# Designing a minibinder against a Gluconobacter N-acetyltransferase domain

A binder at this site has to satisfy two kinds of chemistry side by side: an exposed β-strand offering backbone hydrogen bonds, and a neighbouring helix whose surface runs from hydrophobic to densely charged. The target was an N-acetyltransferase domain-containing protein from Gluconobacter wancherniae, and the starting design was a 73-residue minibinder.

Target sequence: MGKKKAPDYSITDIRLEDCLPIRQRVLGPTLTQDECRVPHDETACHLGGYLNSDLIACVSLFRLDADTVQLRKFAVLPEFQGHGLGSLIIQSTFERCREQGFSLMTLDARVTATRFYDKHGMTPVGDIFFKGTIKHIRMIKPL

Starting binder: MSEEEREREEFERLARELAERLEEEYRKRYPYAVVKFRIKGGIAYARLKYEKDGKRYTIYFPYIFEDLKELMR

Co-folded model of the target and the binder:
Amino acid sequence: MGKKKAPDYSITDIRLEDCLPIRQRVLGPTLTQDECRVPHDETACHLGGYLNSDLIACVSLFRLDADTVQLRKFAVLPEFQGHGLGSLIIQSTFERCREQGFSLMTLDARVTATRFYDKHGMTPVGDIFFKGTIKHIRMIKPL
Amino acid sequence: MSEEEREREEFERLARELAERLEEEYRKRYPYAVVKFRIKGGIAYARLKYEKDGKRYTIYFPYIFEDLKELMR
Repeated sequence: MGKKKAPDYSITDIRLEDCLPIRQRVLGPTLTQDECRVPHDETACHLGGYLNSDLIACVSLFRLDADTVQLRKFAVLPEFQGHGLGSLIIQSTFERCREQGFSLMTLDARVTATRFYDKHGMTPVGDIFFKGTIKHIRMIKPL
Repeated sequence: MSEEEREREEFERLARELAERLEEEYRKRYPYAVVKFRIKGGIAYARLKYEKDGKRYTIYFPYIFEDLKELMR
């Protein structure tokens, strides 16, 4: 059965407390919601991706300096993965950061996620490192 | 005009028309609402800015070309 109308996606600012359930469910299912907090969350910018009126994704943006922003905690609820929604959200996030005057984005990607970020114009820099037991690599993108 | 240029012009035209329609719709409730569009990487972003209770809000609505053709049919 084909779709009868296009989905209504939007991306806008949300509160930290809106991010925590999504972070927990997608990124830290063995943690409490409070344990899903990270340093500087209280001053970060948090964006949510909506499908119609349902919040289904989040991402958090941390200013490193006047020109550089760090992306963390990008998560899409599992039942909404696989349909290009992550791509729409990350691209909208880039636009939001450009509007704010940032010229460089960085993130520490799990090695298993580098393919996704690479296709959106991020390139790896430096060596693989560990956060806990999980391999990571830093990636950057000019904005 | 090449086929690629023709498609790009149609995408821009549909995006502009959508932004105008969204602006008119939101101005019914938020008189100073502004919608502008920008196309980058094959996506048209309708950026809505409006004011509610003295606070400013920004929402992005991303569309691919096929979505715009369906919506503006």

All structures and binding effects here were computed, so however plausible, they remain predictions without measurement.

Initially, the binder's third strand paired with the target's strand at Ile11, while its sheet lay against the target helix spanning Ser87 to Glu99. Each variant carried binder mutations chosen by a script and was compared with the parent sequence, meaning the best design up to that point.

## 1. F37H and Y45V

Together, F37H and Y45V were predicted to boost binding greatly. On the binder's second strand, Val45 covered the same target residues as the tyrosine had: Gln91, Ser92 and Glu95. Binder Ile43 now reached target Ser87, and binder Tyr60 packed against target Ile11 and Ser92, although binder Lys40 and Ile59 lost some packing.

The compact valine may have let the sheet settle against the helix. Position 37 made no steady contact, but its contribution was not isolated. This variant became the parent sequence.

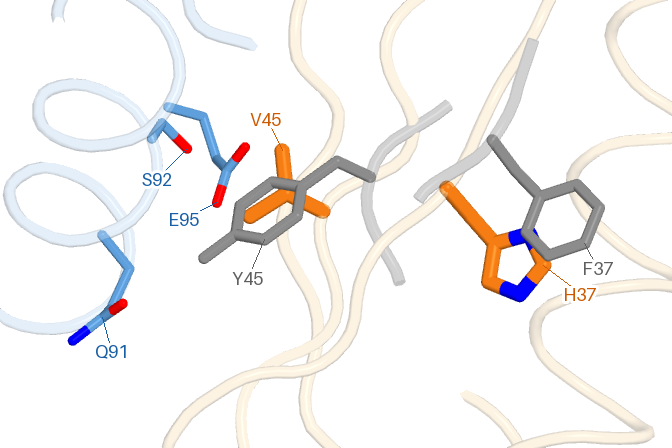
Y45V and F37H with target Gln91, Ser92 and Glu95, showing old side chains in gray, new ones in orange and target residues in blue. Dashes in these pictures mark polar contacts in a single prediction; some don't hold up in repeat predictions, and the text doesn't count them.

## 2. R21E and I43M

The variant with R21E and I43M was expected to be a weaker binder. Met43 kept the isoleucine's contacts with target Ser87, Leu88 and Gln91. In the binder's first helix, Arg21 had packed against target Lys4 and hydrogen-bonded to the Lys5 backbone, whereas Glu21 only grazed Lys5. Losing that hold, or making position 43 more flexible, could explain the decline.

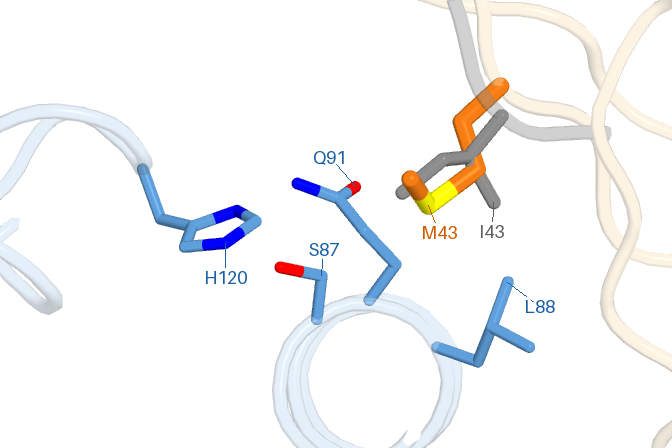
I43M beside target Ser87, Leu88 and Gln91.

## 3. I59L and L71N

Combining I59L with L71N was predicted to diminish binding sharply. Leu59 gained packing against target Thr12, while Asn71, in the binder's second helix, gave up the leucine's packing on target Lys5 and Pro7. Asparagine favors helices less than leucine, and leucine favors strands less than isoleucine, so either might have unsettled the binder.

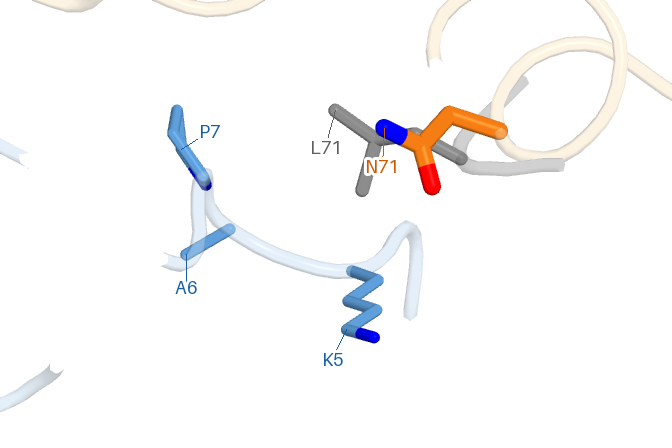
L71N near target Lys5, Ala6 and Pro7.

## 4. R29K and P62M

R29K with P62M was expected to hurt considerably, and no reliable binding arrangement emerged. Binder Arg29 had made no steady contact, but Pro62 had nestled against target Ile11 and Leu88. Replacing that small, rigid ring with a long, flexible chain was the likelier cause.

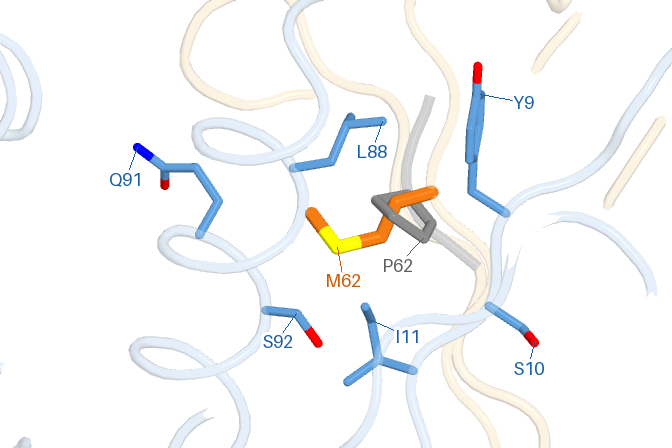
P62M with target residues including Ile11 and Leu88.

## 5. I43V and V45A

A large drop in binding was predicted for I43V and V45A, and the binder's placement became uncertain. Both mutations trimmed side chains that had rested on the target helix between Ser87 and Glu95, probably leaving too little hydrophobic surface to cover it.

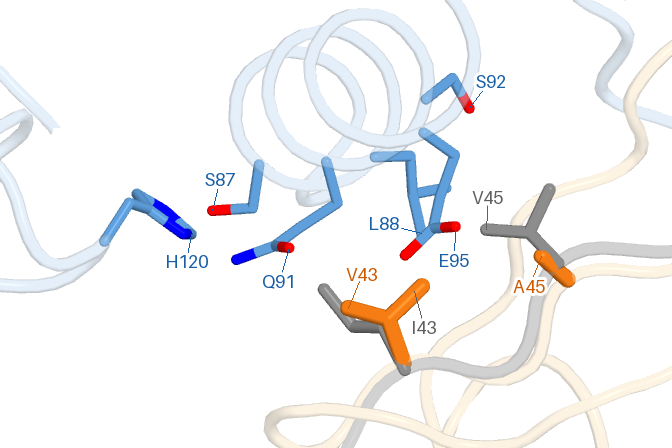
I43V and V45A opposite target Ser87, Leu88, Gln91, Ser92 and Glu95.

## 6. R38I, Y63E and L71F

With R38I, Y63E and L71F, the design was expected to be a much weaker binder, and it had no dependable docked structure. Isoleucine could not reproduce the salt bridge from Arg38, on the binder's first strand, to target Glu95. The other mutations put a charge near target Leu88 and enlarged the residue beside target Lys5 and Pro7, so the blame could not be apportioned.

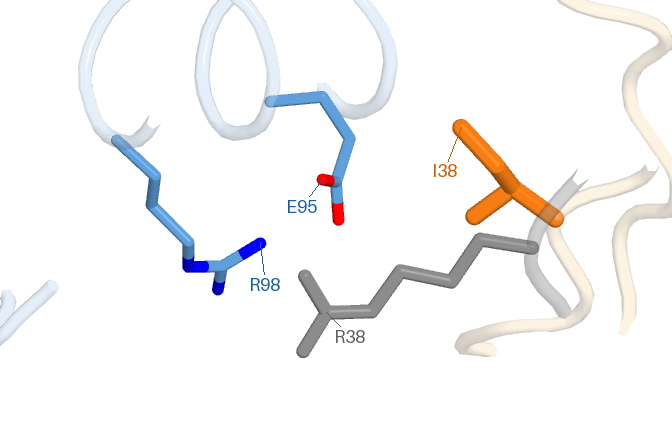
R38I near target Glu95 and Arg98.

## 7. V45N and T58F

V45N plus T58F was predicted to diminish binding severely, leaving the interface unresolved. Asparagine put a polar amide where valine had packed against the target helix. Binder Thr58 had made a backbone hydrogen bond with target Thr12, and a bulky ring might have disturbed that alignment.

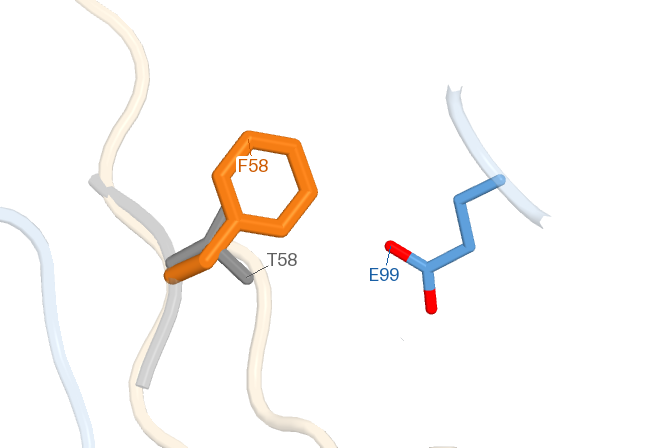
T58F with target Glu99, the variant laid onto the earlier design's pose.

## 8. E25D and I59A

The mutations E25D and I59A were expected to hurt. Binder position 25 had no steady target contact either way, and position 59 only brushed the target strand before and after. The contacts offered little explanation, though both replacements suit their local secondary structure less well.

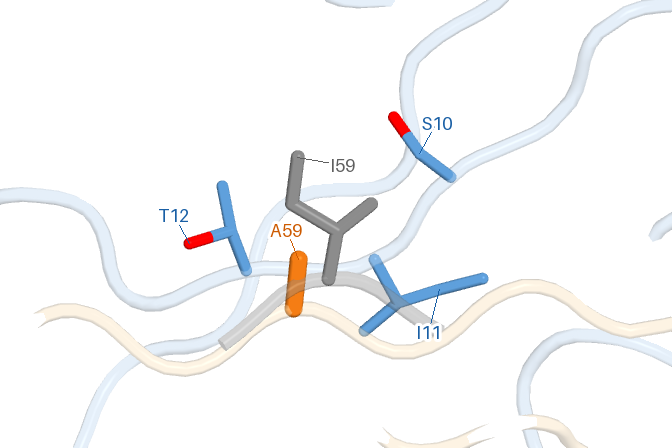
I59A beside target Ser10, Ile11 and Thr12.

## 9. R8E, Y32D and L71V

The variant carrying R8E, Y32D and L71V was expected to be a stronger binder. Binder positions 8 and 32 made no steady contact before or after. Val71 relinquished the leucine's packing on target Lys5 and Pro7, and binder Phe61 also left Pro7, while binder Asp67 and Glu70 gained contact with target Ala6.

The added negative charge may have suited the target's lysine-rich N-terminus, although no single mutation could be credited. All three entered the parent sequence.

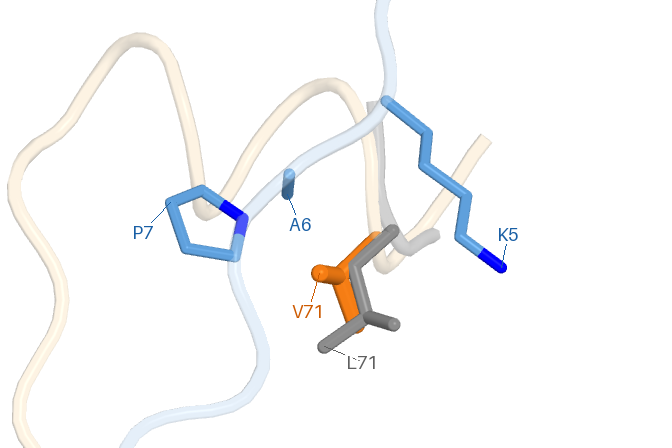
L71V near target Lys5, Ala6 and Pro7.

## 10. K40F, V45W and D67N

Introducing K40F, V45W and D67N was expected to hurt badly, and the complex could not be modelled with confidence. Tryptophan probably crowded the spot where valine had met target Gln91, Ser92 and Glu95. Binder Lys40 had only skimmed the target helix, while Asp67, now stripped of its charge, had rested on target Ala6.

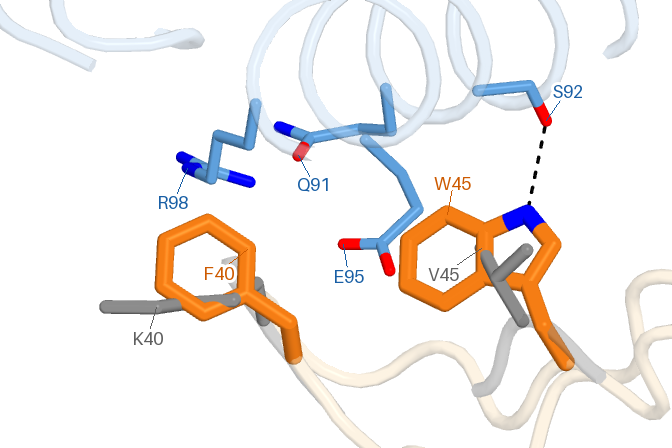
V45W and K40F opposite target Gln91, Ser92, Glu95 and Arg98.

## 11. I43K, F61L and E70D

I43K, F61L and E70D were predicted to diminish binding greatly, with no trustworthy pose. Lysine brought a charge to the patch around target Leu88, a plausible penalty. The other mutations shrank side chains that had packed on target Ser10 (binder Phe61) and on target Lys5 and Ala6 (binder Glu70).

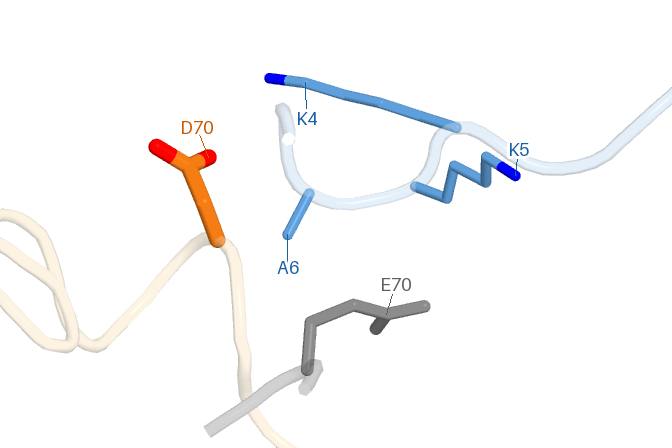
E70D by target Lys4, Lys5 and Ala6, the variant laid onto the earlier design's pose.

## 12. R38H and Y60W

A far weaker binder was expected from R38H and Y60W, and its position on the target was unclear. Binder Tyr60 had joined both halves of the site, pairing its backbone with target Ile11, packing against Ile11, Ser92 and Arg96, and hydrogen-bonding to Glu99. Tryptophan is larger and lacks the hydroxyl, while the short, mostly neutral His38 was unlikely to keep the salt bridge to target Glu95.

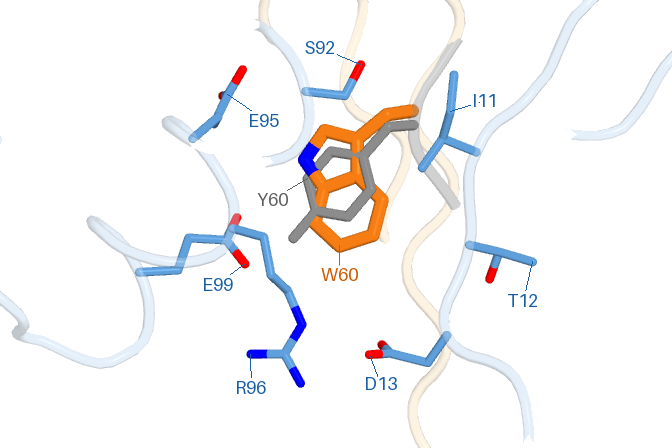
Y60W among target Ile11, Ser92, Arg96 and Glu99.

## 13. R38Q, I59V and Y60I

The combination of R38Q, I59V and Y60I was expected to hurt heavily, and gave no convincing complex. Glutamine removed the charge facing target Glu95, and isoleucine lacked the tyrosine's reach toward target Glu99. Those losses probably outweighed the conservative change at binder position 59.

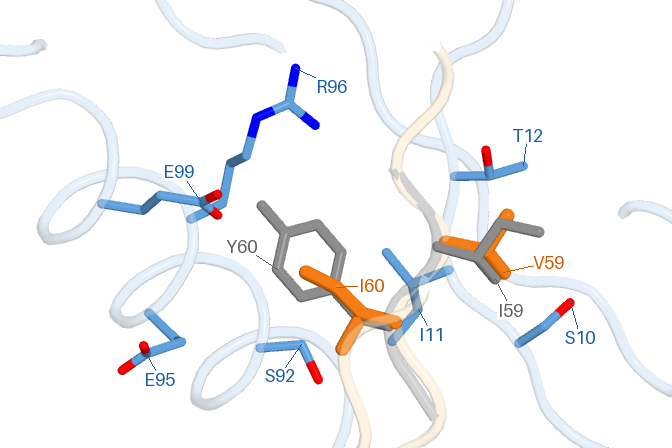
Y60I and I59V with target Ser10, Ile11, Thr12, Ser92, Arg96 and Glu99.

## 14. R47G, P62L and E70D

For R47G, P62L and E70D, the prediction was steeply diminished binding, without a settled docking mode. Glycine erased binder Arg47's salt bridge to target Glu99 and may have loosened the second strand. Leucine added bulk where proline had fitted against target Ile11 and Leu88, and Asp70 shortened the side chain facing the target's N-terminus.

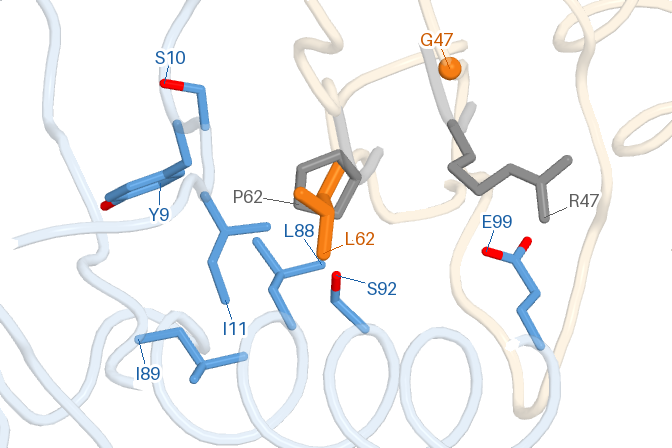
P62L and R47G with target Ile11, Leu88 and Glu99.

## 15. K40R and V71L

K40R and V71L were predicted to leave binding essentially unchanged. Arg40 sat near the like charge of target Arg98, the restored Leu71 found no steady contact, and binder Glu70 lost its packing on target Ala6. These peripheral shifts apparently mattered little, and the parent sequence was retained.

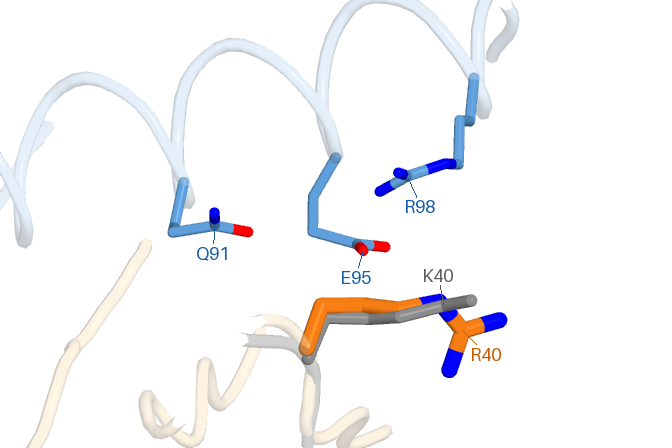
K40R near target Gln91, Glu95 and Arg98.

## 16. R38Y and F61T

Pairing R38Y with F61T was expected to give a much weaker binder, and no pose could be relied on. Tyrosine offered target Glu95 no countercharge, while threonine removed the ring that had lain over target Ser10. Either loss could have been responsible.

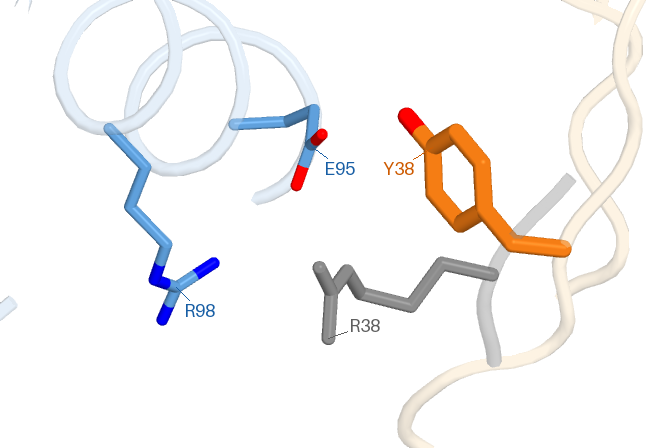
R38Y beside target Glu95 and Arg98.

## 17. R38K and Y63R

Little change in binding was predicted for R38K and Y63R. Lys38 preserved the salt bridge to target Glu95, suggesting that positive charge mattered more than arginine's shape. Binder Tyr63 had just grazed target Leu88, whereas Arg63 formed a salt bridge with target Asp8 and a hydrogen bond to the Tyr9 backbone. These brought no net predicted gain, so the parent sequence stayed.

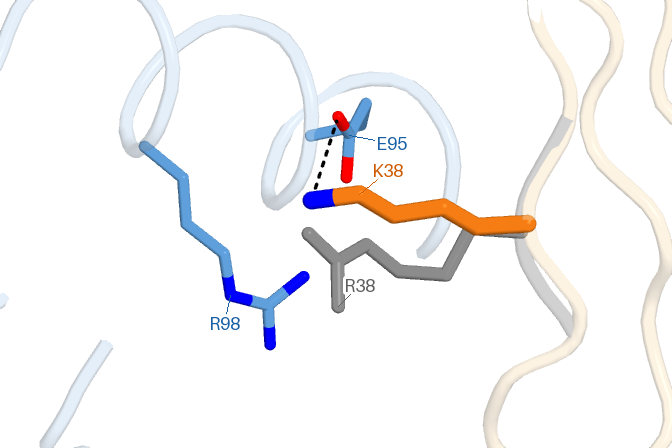
R38K beside target Glu95 and Arg98.

## 18. V45Y and Y60H

V45Y together with Y60H was expected to hurt substantially. His60 kept the backbone pairing with target Ile11 and hydrogen-bonded to target Ser92 and Glu99, but no longer packed on Ile11. With tyrosine back at position 45, binder Ile43 lost target Ser87, reversing a gain from the first variant. Binder Lys49 also lost its salt bridge to target Glu99. Hydrogen bonds apparently could not compensate for a poorer fit.

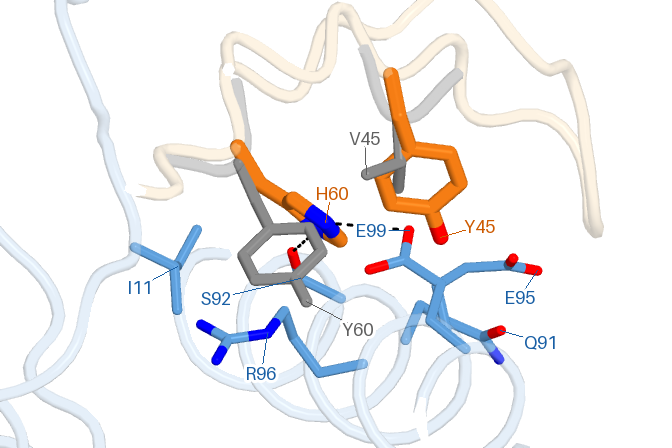
Y60H and V45Y with target Ile11, Gln91, Ser92, Glu95, Arg96 and Glu99.

## 19. R38N, Y60L and E70K

R38N, Y60L and E70K were predicted to diminish binding markedly. Leu60 retained the backbone pairing and packing, but not the hydrogen bond to target Glu99. Asn38 scarcely reached target Glu95, binder Arg47 lost its salt bridge to target Glu99, and Lys70 left target Lys5 and Ala6, perhaps through charge repulsion. Packing without these polar partners seemed insufficient.

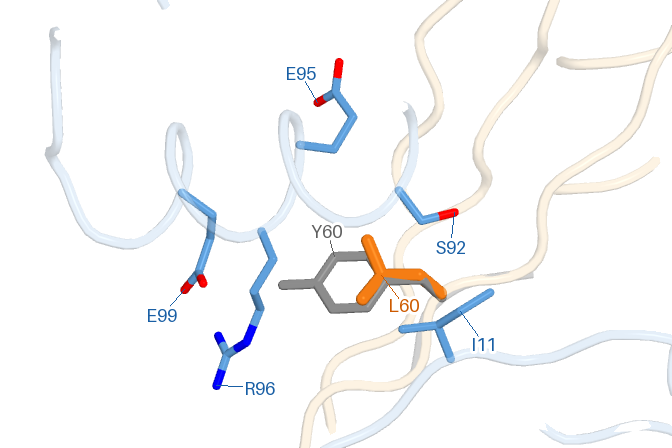
Y60L among target Ile11, Ser92, Glu95, Arg96 and Glu99.

## What this target wants

The best design was variant 9, carrying R8E, Y32D, F37H, Y45V and L71V. It had a confidently modelled interface and was expected to be a far stronger binder than the starting design.

Final binder: MSEEEREEEEFERLARELAERLEEEYRKRYPDAVVKHRIKGGIAVARLKYEKDGKRYTIYFPYIFEDLKEVMR

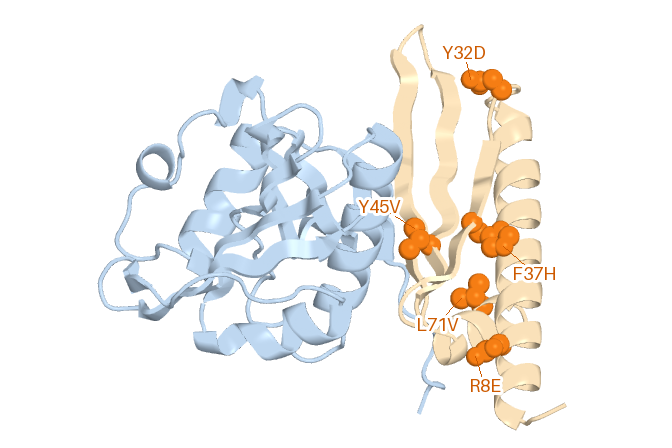
The final complex, with the target pale blue, the binder pale orange and side chains differing from the start as orange spheres.

The predictions favored a binder strand hydrogen-bonded to target Ile11 and Thr12 through positions 60 and 58, with Tyr60 reaching across to target Glu99 and Phe61 covering target Ser10. They favored compact hydrophobic residues, binder Ile43, Val45 and Pro62, around target Leu88, Gln91 and Ser92. The target's acidic residues were best met by positive charge: arginine or lysine at binder position 38 for Glu95, and binder Arg47 and Lys49 for Glu99. At the edge, binder Asp67 and Glu70 rested by target Ala6.

Because mutations always came in groups, these preferences are inferences. The predictions argued against neutral residues at binder position 38, replacing Tyr60 or Pro62, charging position 43, and making position 45 bulkier, smaller or polar than valine.